# Designing an antibody Fv against a phosphopantetheine-binding protein

The target is a phosphopantetheine-binding protein from Dolichospermum circinale: MNNRQEILEILGEAMEINSAELTEETVLESLGDAWDSVAILSVISIIDSHAQTSIPVNLIVESKTIKNLIDLVYKNDN

The starting Fv, numbered sequentially along each chain: VH: EVKLVESGGGLVKPGGSLKLSCAASGFTFSSYSMSWVRQSPEKRLEWVAEVKRDRIRKYYPDTVTGRFTISRDNAKNILYLEMSSLRSEDTAMYYCTRLYRGGTPFEIMDYWGQGTLVTVSA VL: DILLTQSPASLSASVGETVTITCRASENVLKYLAWYQQKQGKSPQLLVYNANNLAEGVPSRFSGSGSDTQFSLKINTLQPEDFGTYYCQHNFLLPPTFGGGTKLEIK

Structure prediction before any mutation:
């Protein structure tokens, strides 16, 4: 079972950012070119492979922070 | 006023090479991603290259990967497209475009140059 | 790659008429669809971005609508300067692709 820190590190690797520079409060737009349409494709794959349910792509695209992305991994059907 | 002026087009034989330039003015060039889009004689539009502000992230479609190289000189405000192994299907008007990021990573081609014509013919 | 199919390929209309051009995407592009106008001998110019936002300086007689896979560009009260070719383009995932164009001829 991956914890939230492990997911944060995987996201940093996918965006080619040193994960020591990321926190859950990091605003995705502040990452500049590291948060682009290519990065989103990688993040979609990561969330799909680690989440227990299928996560709609629009939720990933609409995320504003690293926390928003990690929360989607642990989202379940409500 | 945003202005993009392409140059470097011309007639070249198959297998040849060309380097296109796009001179940018009227905006902070280093703050924008840039791209190249071509329009065939049949008027079909195709995106062919993109470079991000960092000059490192560069993207191409399969139709030109390995043959075209985009680059930028942020000090001179010039975008480049180096084209090699040219084929007749590369004949097109080549446009320089500015990519606008309006708070999302999905950038918009908000300004286009006038284009420079590349003709690849035996 | 996401295929964009425009309809119709061409149309003729009179000044003062209202026309609608459609664009269908082979995959969901959410709202990330743009419309361009290309007048004869000129480069394309942005009209609409993110499905329904008018670019700066674009007359309000233009409007965009739709989402996901179905999009429309509506031109109310056609003017003589509206003739040309209209293209849709998605900017969702790489590669961005363009529709085949709709040629609008004014009678």

Nothing here is measured; all structures and binding effects are computational predictions.

## 1. VH Y59T and VL F92Y

One would expect this variant to bind much more weakly than the starting design. In CDR-H2, VH Y59 hydrogen-bonds to target D36 and rests against V38, a reach threonine probably cannot match. In CDR-L3, VL F92 only grazes target S37, V57 and V61. The variant has no reliable modelled pose, and the parent sequence stays.

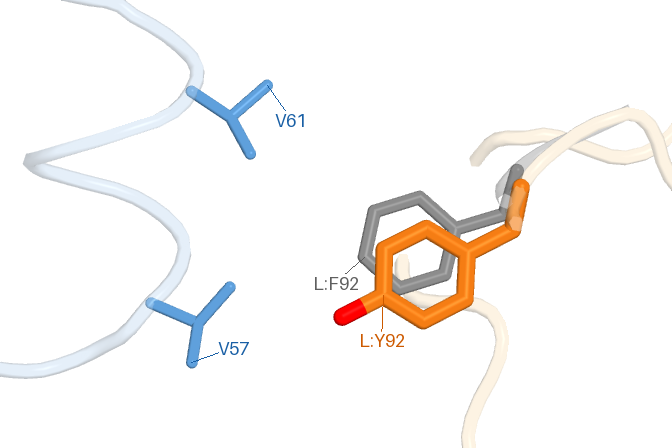
VL F92Y near target V57 and V61, with the old side chain gray, the new one orange and target residues blue. Throughout, dashed lines are the polar contacts of just the one model drawn; the text goes by what most predictions agree on, which may be fewer bonds.

## 2. VL L93V and VL L94T

These CDR-L3 mutations make the Fv stickier toward the target in the prediction. VL L93 only brushes target S37, whereas valine packs against L41. VL T94 keeps leucine's contact with target V38, adding L41 and a backbone-to-backbone hydrogen bond with S37. Shorter side chains may let the loop settle closer. Elsewhere, VH K52 gains a salt bridge to target D36, while VH Y59 loses its hydrogen bond there. This becomes the parent sequence.

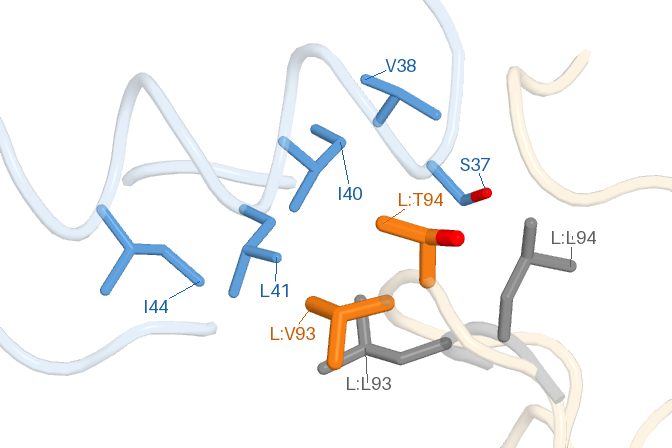
VL L93V and L94T beside target S37, V38 and L41.

## 3. VH R101S and VL L30W

Predicted binding worsens sharply, so neither mutation is kept. VH R101, in CDR-H3, forms a salt bridge with target E29 and hydrogen-bonds to the G32 and W35 backbone. VL L30, in CDR-L1, lies against target V57, N58 and V61. Serine lacks arginine's charge and reach, and tryptophan may be too bulky, but no dependable pose emerges to confirm either idea.

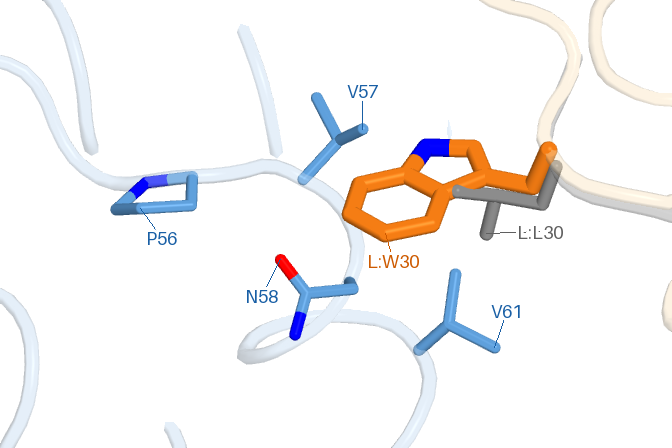
VL L30W, overlaid on the parent's pose, near target V57, N58 and V61.

## 4. VH D54W and VH R57K

These CDR-H2 changes greatly decrease predicted affinity and are discarded. Tryptophan removes the like-charge pairing of VH D54 with target D33, but adds considerable bulk. VH R57 forms a salt bridge with target E16, hydrogen-bonds to the M15 backbone and packs against D33 and A34. Lysine keeps the charge without the flat, multi-donor guanidinium group. The variant's placement is uncertain.

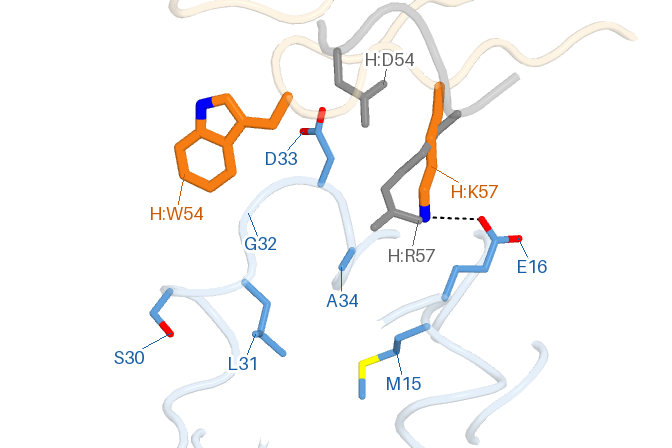
VH R57K and D54W near target M15, E16, D33 and A34.

## 5. VL F92W and VL T94I

Carrying these mutations, the Fv is expected to attach less firmly. VL F92 now packs against target I40, I44, V57 and V61; tryptophan keeps all but I40. VL I94 retains target V38 but loses L41 and the S37 backbone bond. Although VH Y59 regains its bond to target D36, larger residues seem to seat CDR-L3 less well. The parent sequence stands.

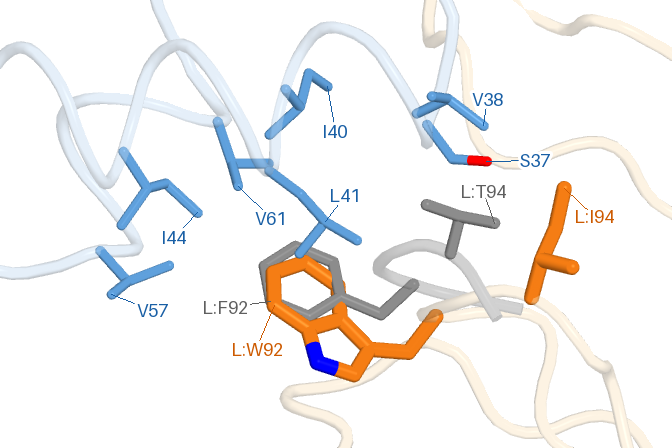
VL F92W and T94I among target S37, V38, I40, L41, I44, V57 and V61.

## 6. VH R101P and VL F92Q

This variant should bind far more weakly, by prediction, and is dropped. Proline cannot reproduce the bonds from VH R101 to target E29, G32 and W35, while glutamine brings a polar amide to the hydrophobic patch under VL F92. With no trustworthy pose, either could be responsible.

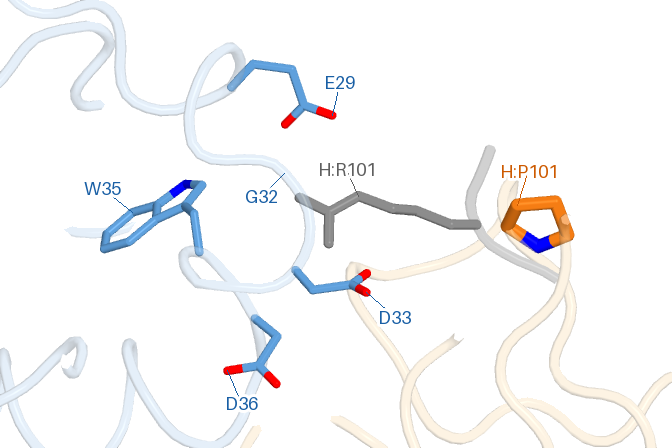
VH R101P, overlaid on the parent's pose, near target E29, G32 and W35.

## 7. VH R57K and VH F106T

The pair renders the Fv much less sticky in the model, and it is set aside. Lysine again replaces the arginine that engages target M15 and E16. In CDR-H3, VH F106 covers target I40 and V61, which a small, polar threonine would probably leave exposed. No clear binding arrangement is found.

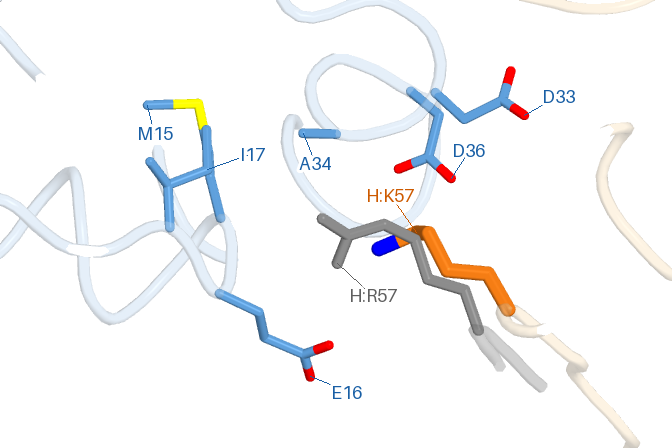
VH R57K near target M15, E16, D33 and A34.

## 8. VH R53P and VL L30I

Computed binding falls steeply, and the parent sequence remains. VH R53, in CDR-H2, holds target D33 through a salt bridge and a backbone hydrogen bond; proline has neither a charge nor a backbone NH. Isoleucine at VL 30 stays hydrophobic but branches earlier, perhaps fitting target V57 and V61 differently. The model cannot place this variant reliably.

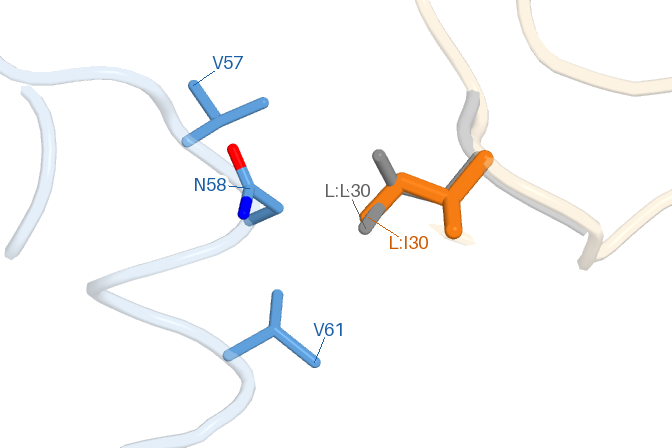
VL L30I, overlaid on the parent's pose, beside target V57, N58 and V61.

## 9. VH R53K and VL L30R

These changes cause a large drop in predicted affinity and are not retained. Lysine could in principle preserve the salt bridge to target D33, whereas arginine at VL 30 brings charge toward the nonpolar V57 and V61. That makes the VL mutation a plausible cause, though the pose is unresolved and neither is tested alone.

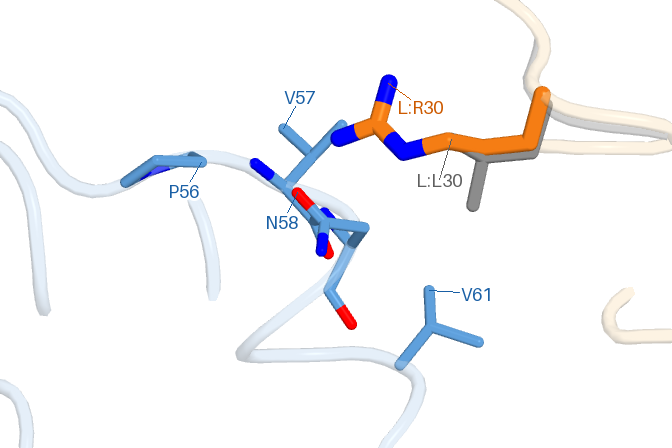
VL L30R, overlaid on the parent's pose, beside target V57, N58 and V61.

## 10. VH K52L and VH Y59M

With these mutations, the Fv is predicted to attach far less firmly, so both are abandoned. VH K52 lies against target D33 and D36 and pairs with the latter's charge, which leucine cannot do. Methionine replaces the VH Y59 ring on target V38 with a flexible chain. No convincing pose remains.

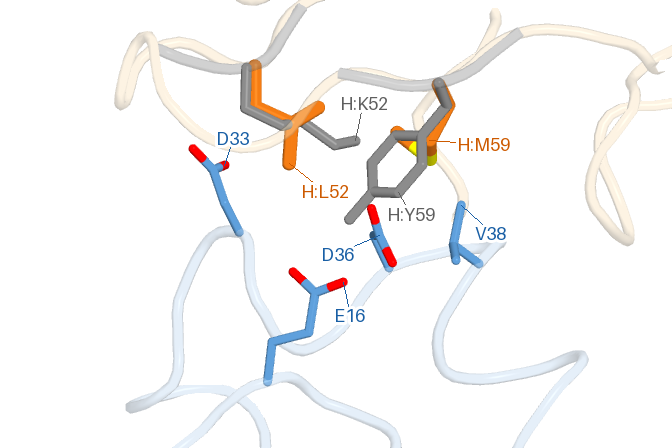
VH K52L and Y59M, overlaid on the parent's pose, near target D33, D36 and V38.

## 11. VH R57P and VH P105K

One would predict much weaker binding here, and the parent sequence is unchanged. Proline removes the side chain linking VH 57 to target M15 and E16. In CDR-H3, VH P105 nestles against target W35, D36 and I40, where lysine may be too long and flexible. Both mutations could also reshape their loops; the pose is uncertain.

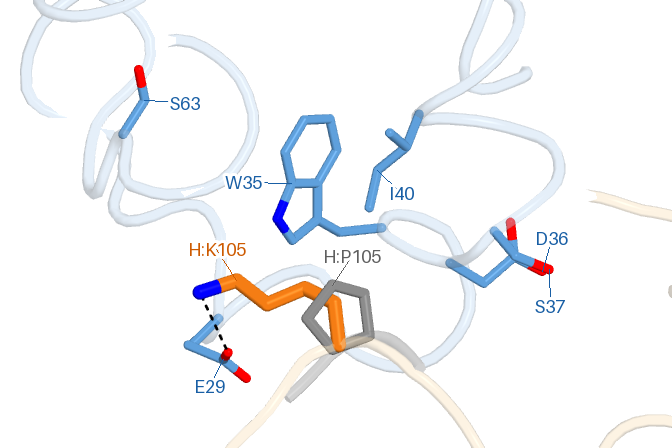
VH P105K near target W35, D36 and I40.

## 12. VH D54E and VH G103H

This pair makes the Fv stickier in the prediction. VH G103, in CDR-H3, hardly reaches target E29, but histidine packs against it and forms a hydrogen bond. VH E54 remains near the like-charged target D33, while VH E50 and E107 are no longer close to target D36 and D33, respectively. The new bond and reduced repulsion may both help. Both mutations enter the parent sequence.

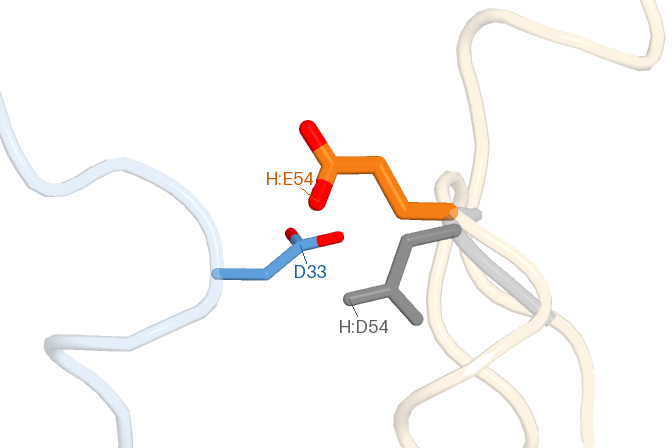
VH D54E beside target D33.

## 13. VH F106L and VL F92M

Modelled binding deteriorates greatly, and the variant is dropped. The two phenylalanines share target I40 and V61, with VL F92 also reaching I44 and V57. Both replacements are hydrophobic, so ring shape or size may matter, although there is no reliable pose to inspect.

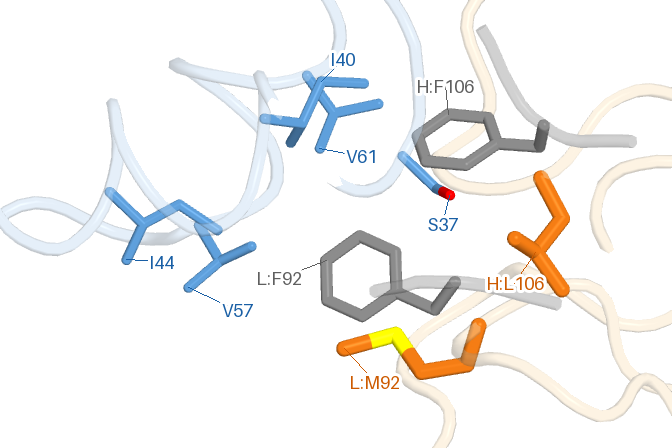
VL F92M and VH F106L near target I40, I44, V57 and V61.

## 14. VH R57Y and VL L30F

These changes strongly decrease computed affinity and are not carried forward. Tyrosine cannot replace the salt bridge from VH R57 to target E16, and phenylalanine may crowd target V57, N58 and V61, where leucine fits. The variant's position on the target is again unresolved.

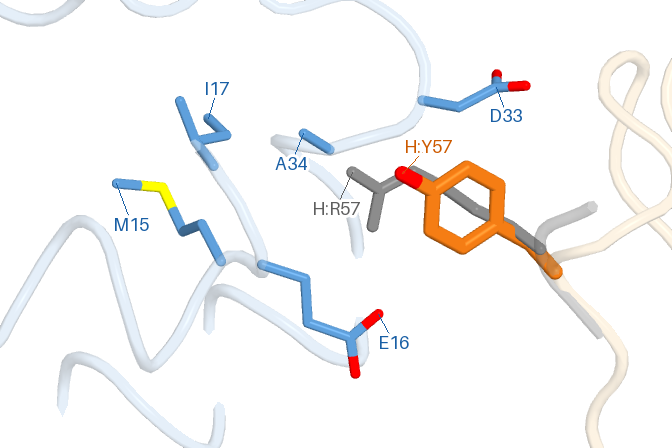
VH R57Y near target M15, E16, D33 and A34.

## 15. VH S33N and VL F92Y

Carrying these mutations, the Fv is expected to hold on far less firmly. In CDR-H1, asparagine turns a glancing contact with target D33 into a hydrogen bond, but VH R53 loses its backbone bond to that residue, and VH K52 and R57 lose some packing. VL Y92 merely skims the patch that phenylalanine covers, perhaps because its hydroxyl is hard to bury. The parent sequence stays.

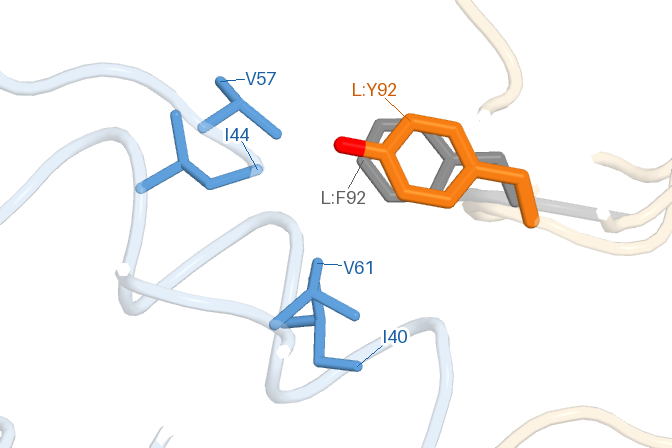
VL F92Y near target I40, I44, V57 and V61.

## 16. VH R57M and VL F92M

This variant is predicted to bind more weakly and is discarded. VH M57 still touches target D33 but loses A34 and the bonds to M15 and E16. VL M92 keeps only target V57 from the hydrophobic patch. New packing between VL N28 and target V57 apparently does not compensate.

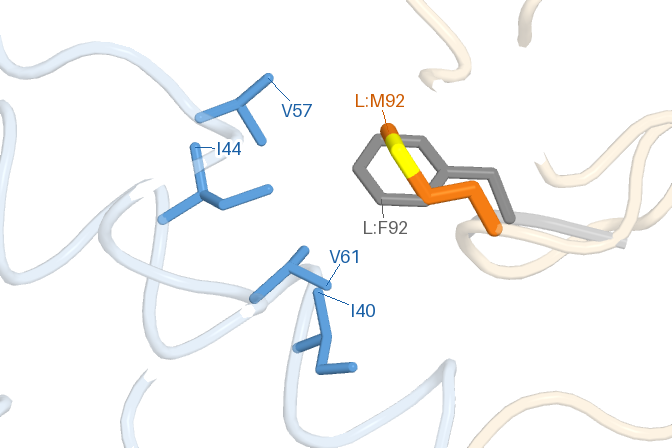
VL F92M near target I40, I44, V57 and V61.

## 17. VH I56E and VL N28V

The model finds the Fv stickier with these mutations, and both are kept. VH 56, in CDR-H2, makes no lasting target contact as either residue. VL 28, in CDR-L1, only grazes target V57 before and after. The contacts do not explain the gain.

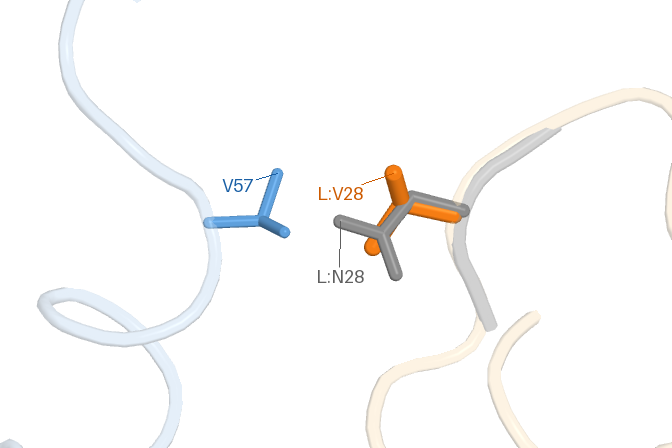
VL N28V beside target V57.

## What this target wants

Variant 17 is the best design, with far stronger predicted binding than the start. It carries VH D54E, I56E and G103H, with VL N28V, L93V and L94T: VH: EVKLVESGGGLVKPGGSLKLSCAASGFTFSSYSMSWVRQSPEKRLEWVAEVKRERERKYYPDTVTGRFTISRDNAKNILYLEMSSLRSEDTAMYYCTRLYRGHTPFEIMDYWGQGTLVTVSA VL: DILLTQSPASLSASVGETVTITCRASEVVLKYLAWYQQKQGKSPQLLVYNANNLAEGVPSRFSGSGSDTQFSLKINTLQPEDFGTYYCQHNFVTPPTFGGGTKLEIK

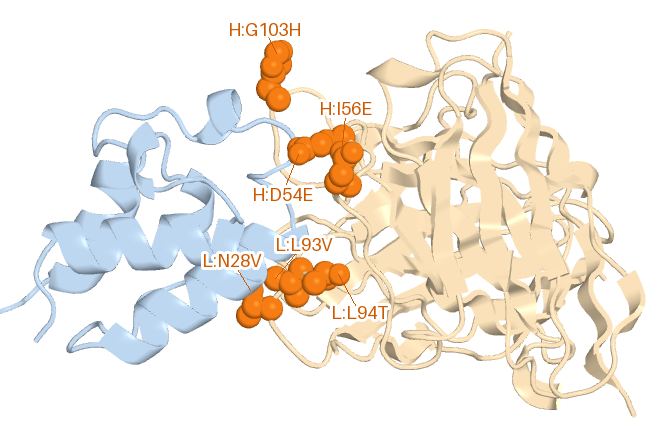
The final complex, with the target pale blue, the Fv pale orange and side chains that differ from the start as orange spheres.

The predictions favor positive side chains facing the target's acidic loops. In the final model, VH K52 pairs with target D36, VH R53 and R101 with D33, and VH R57 with E16. VH H103 adds a hydrogen bond to target E29.

On the target's helices, they favor closely fitted nonpolar groups: phenylalanines at VH 106 and VL 92 over target I40 and V61, VL L30 and Y32 beside V61, VH P105 against I40, and VH Y59 on V38. Compact VL V93 and T94 reach target L41, with the latter's backbone bonding to S37.

They argue against removing those positive charges, enlarging VL 94, or replacing VL L30 or either phenylalanine, even with similar residues. Because every variant changes two positions, these preferences remain inferences from pairs.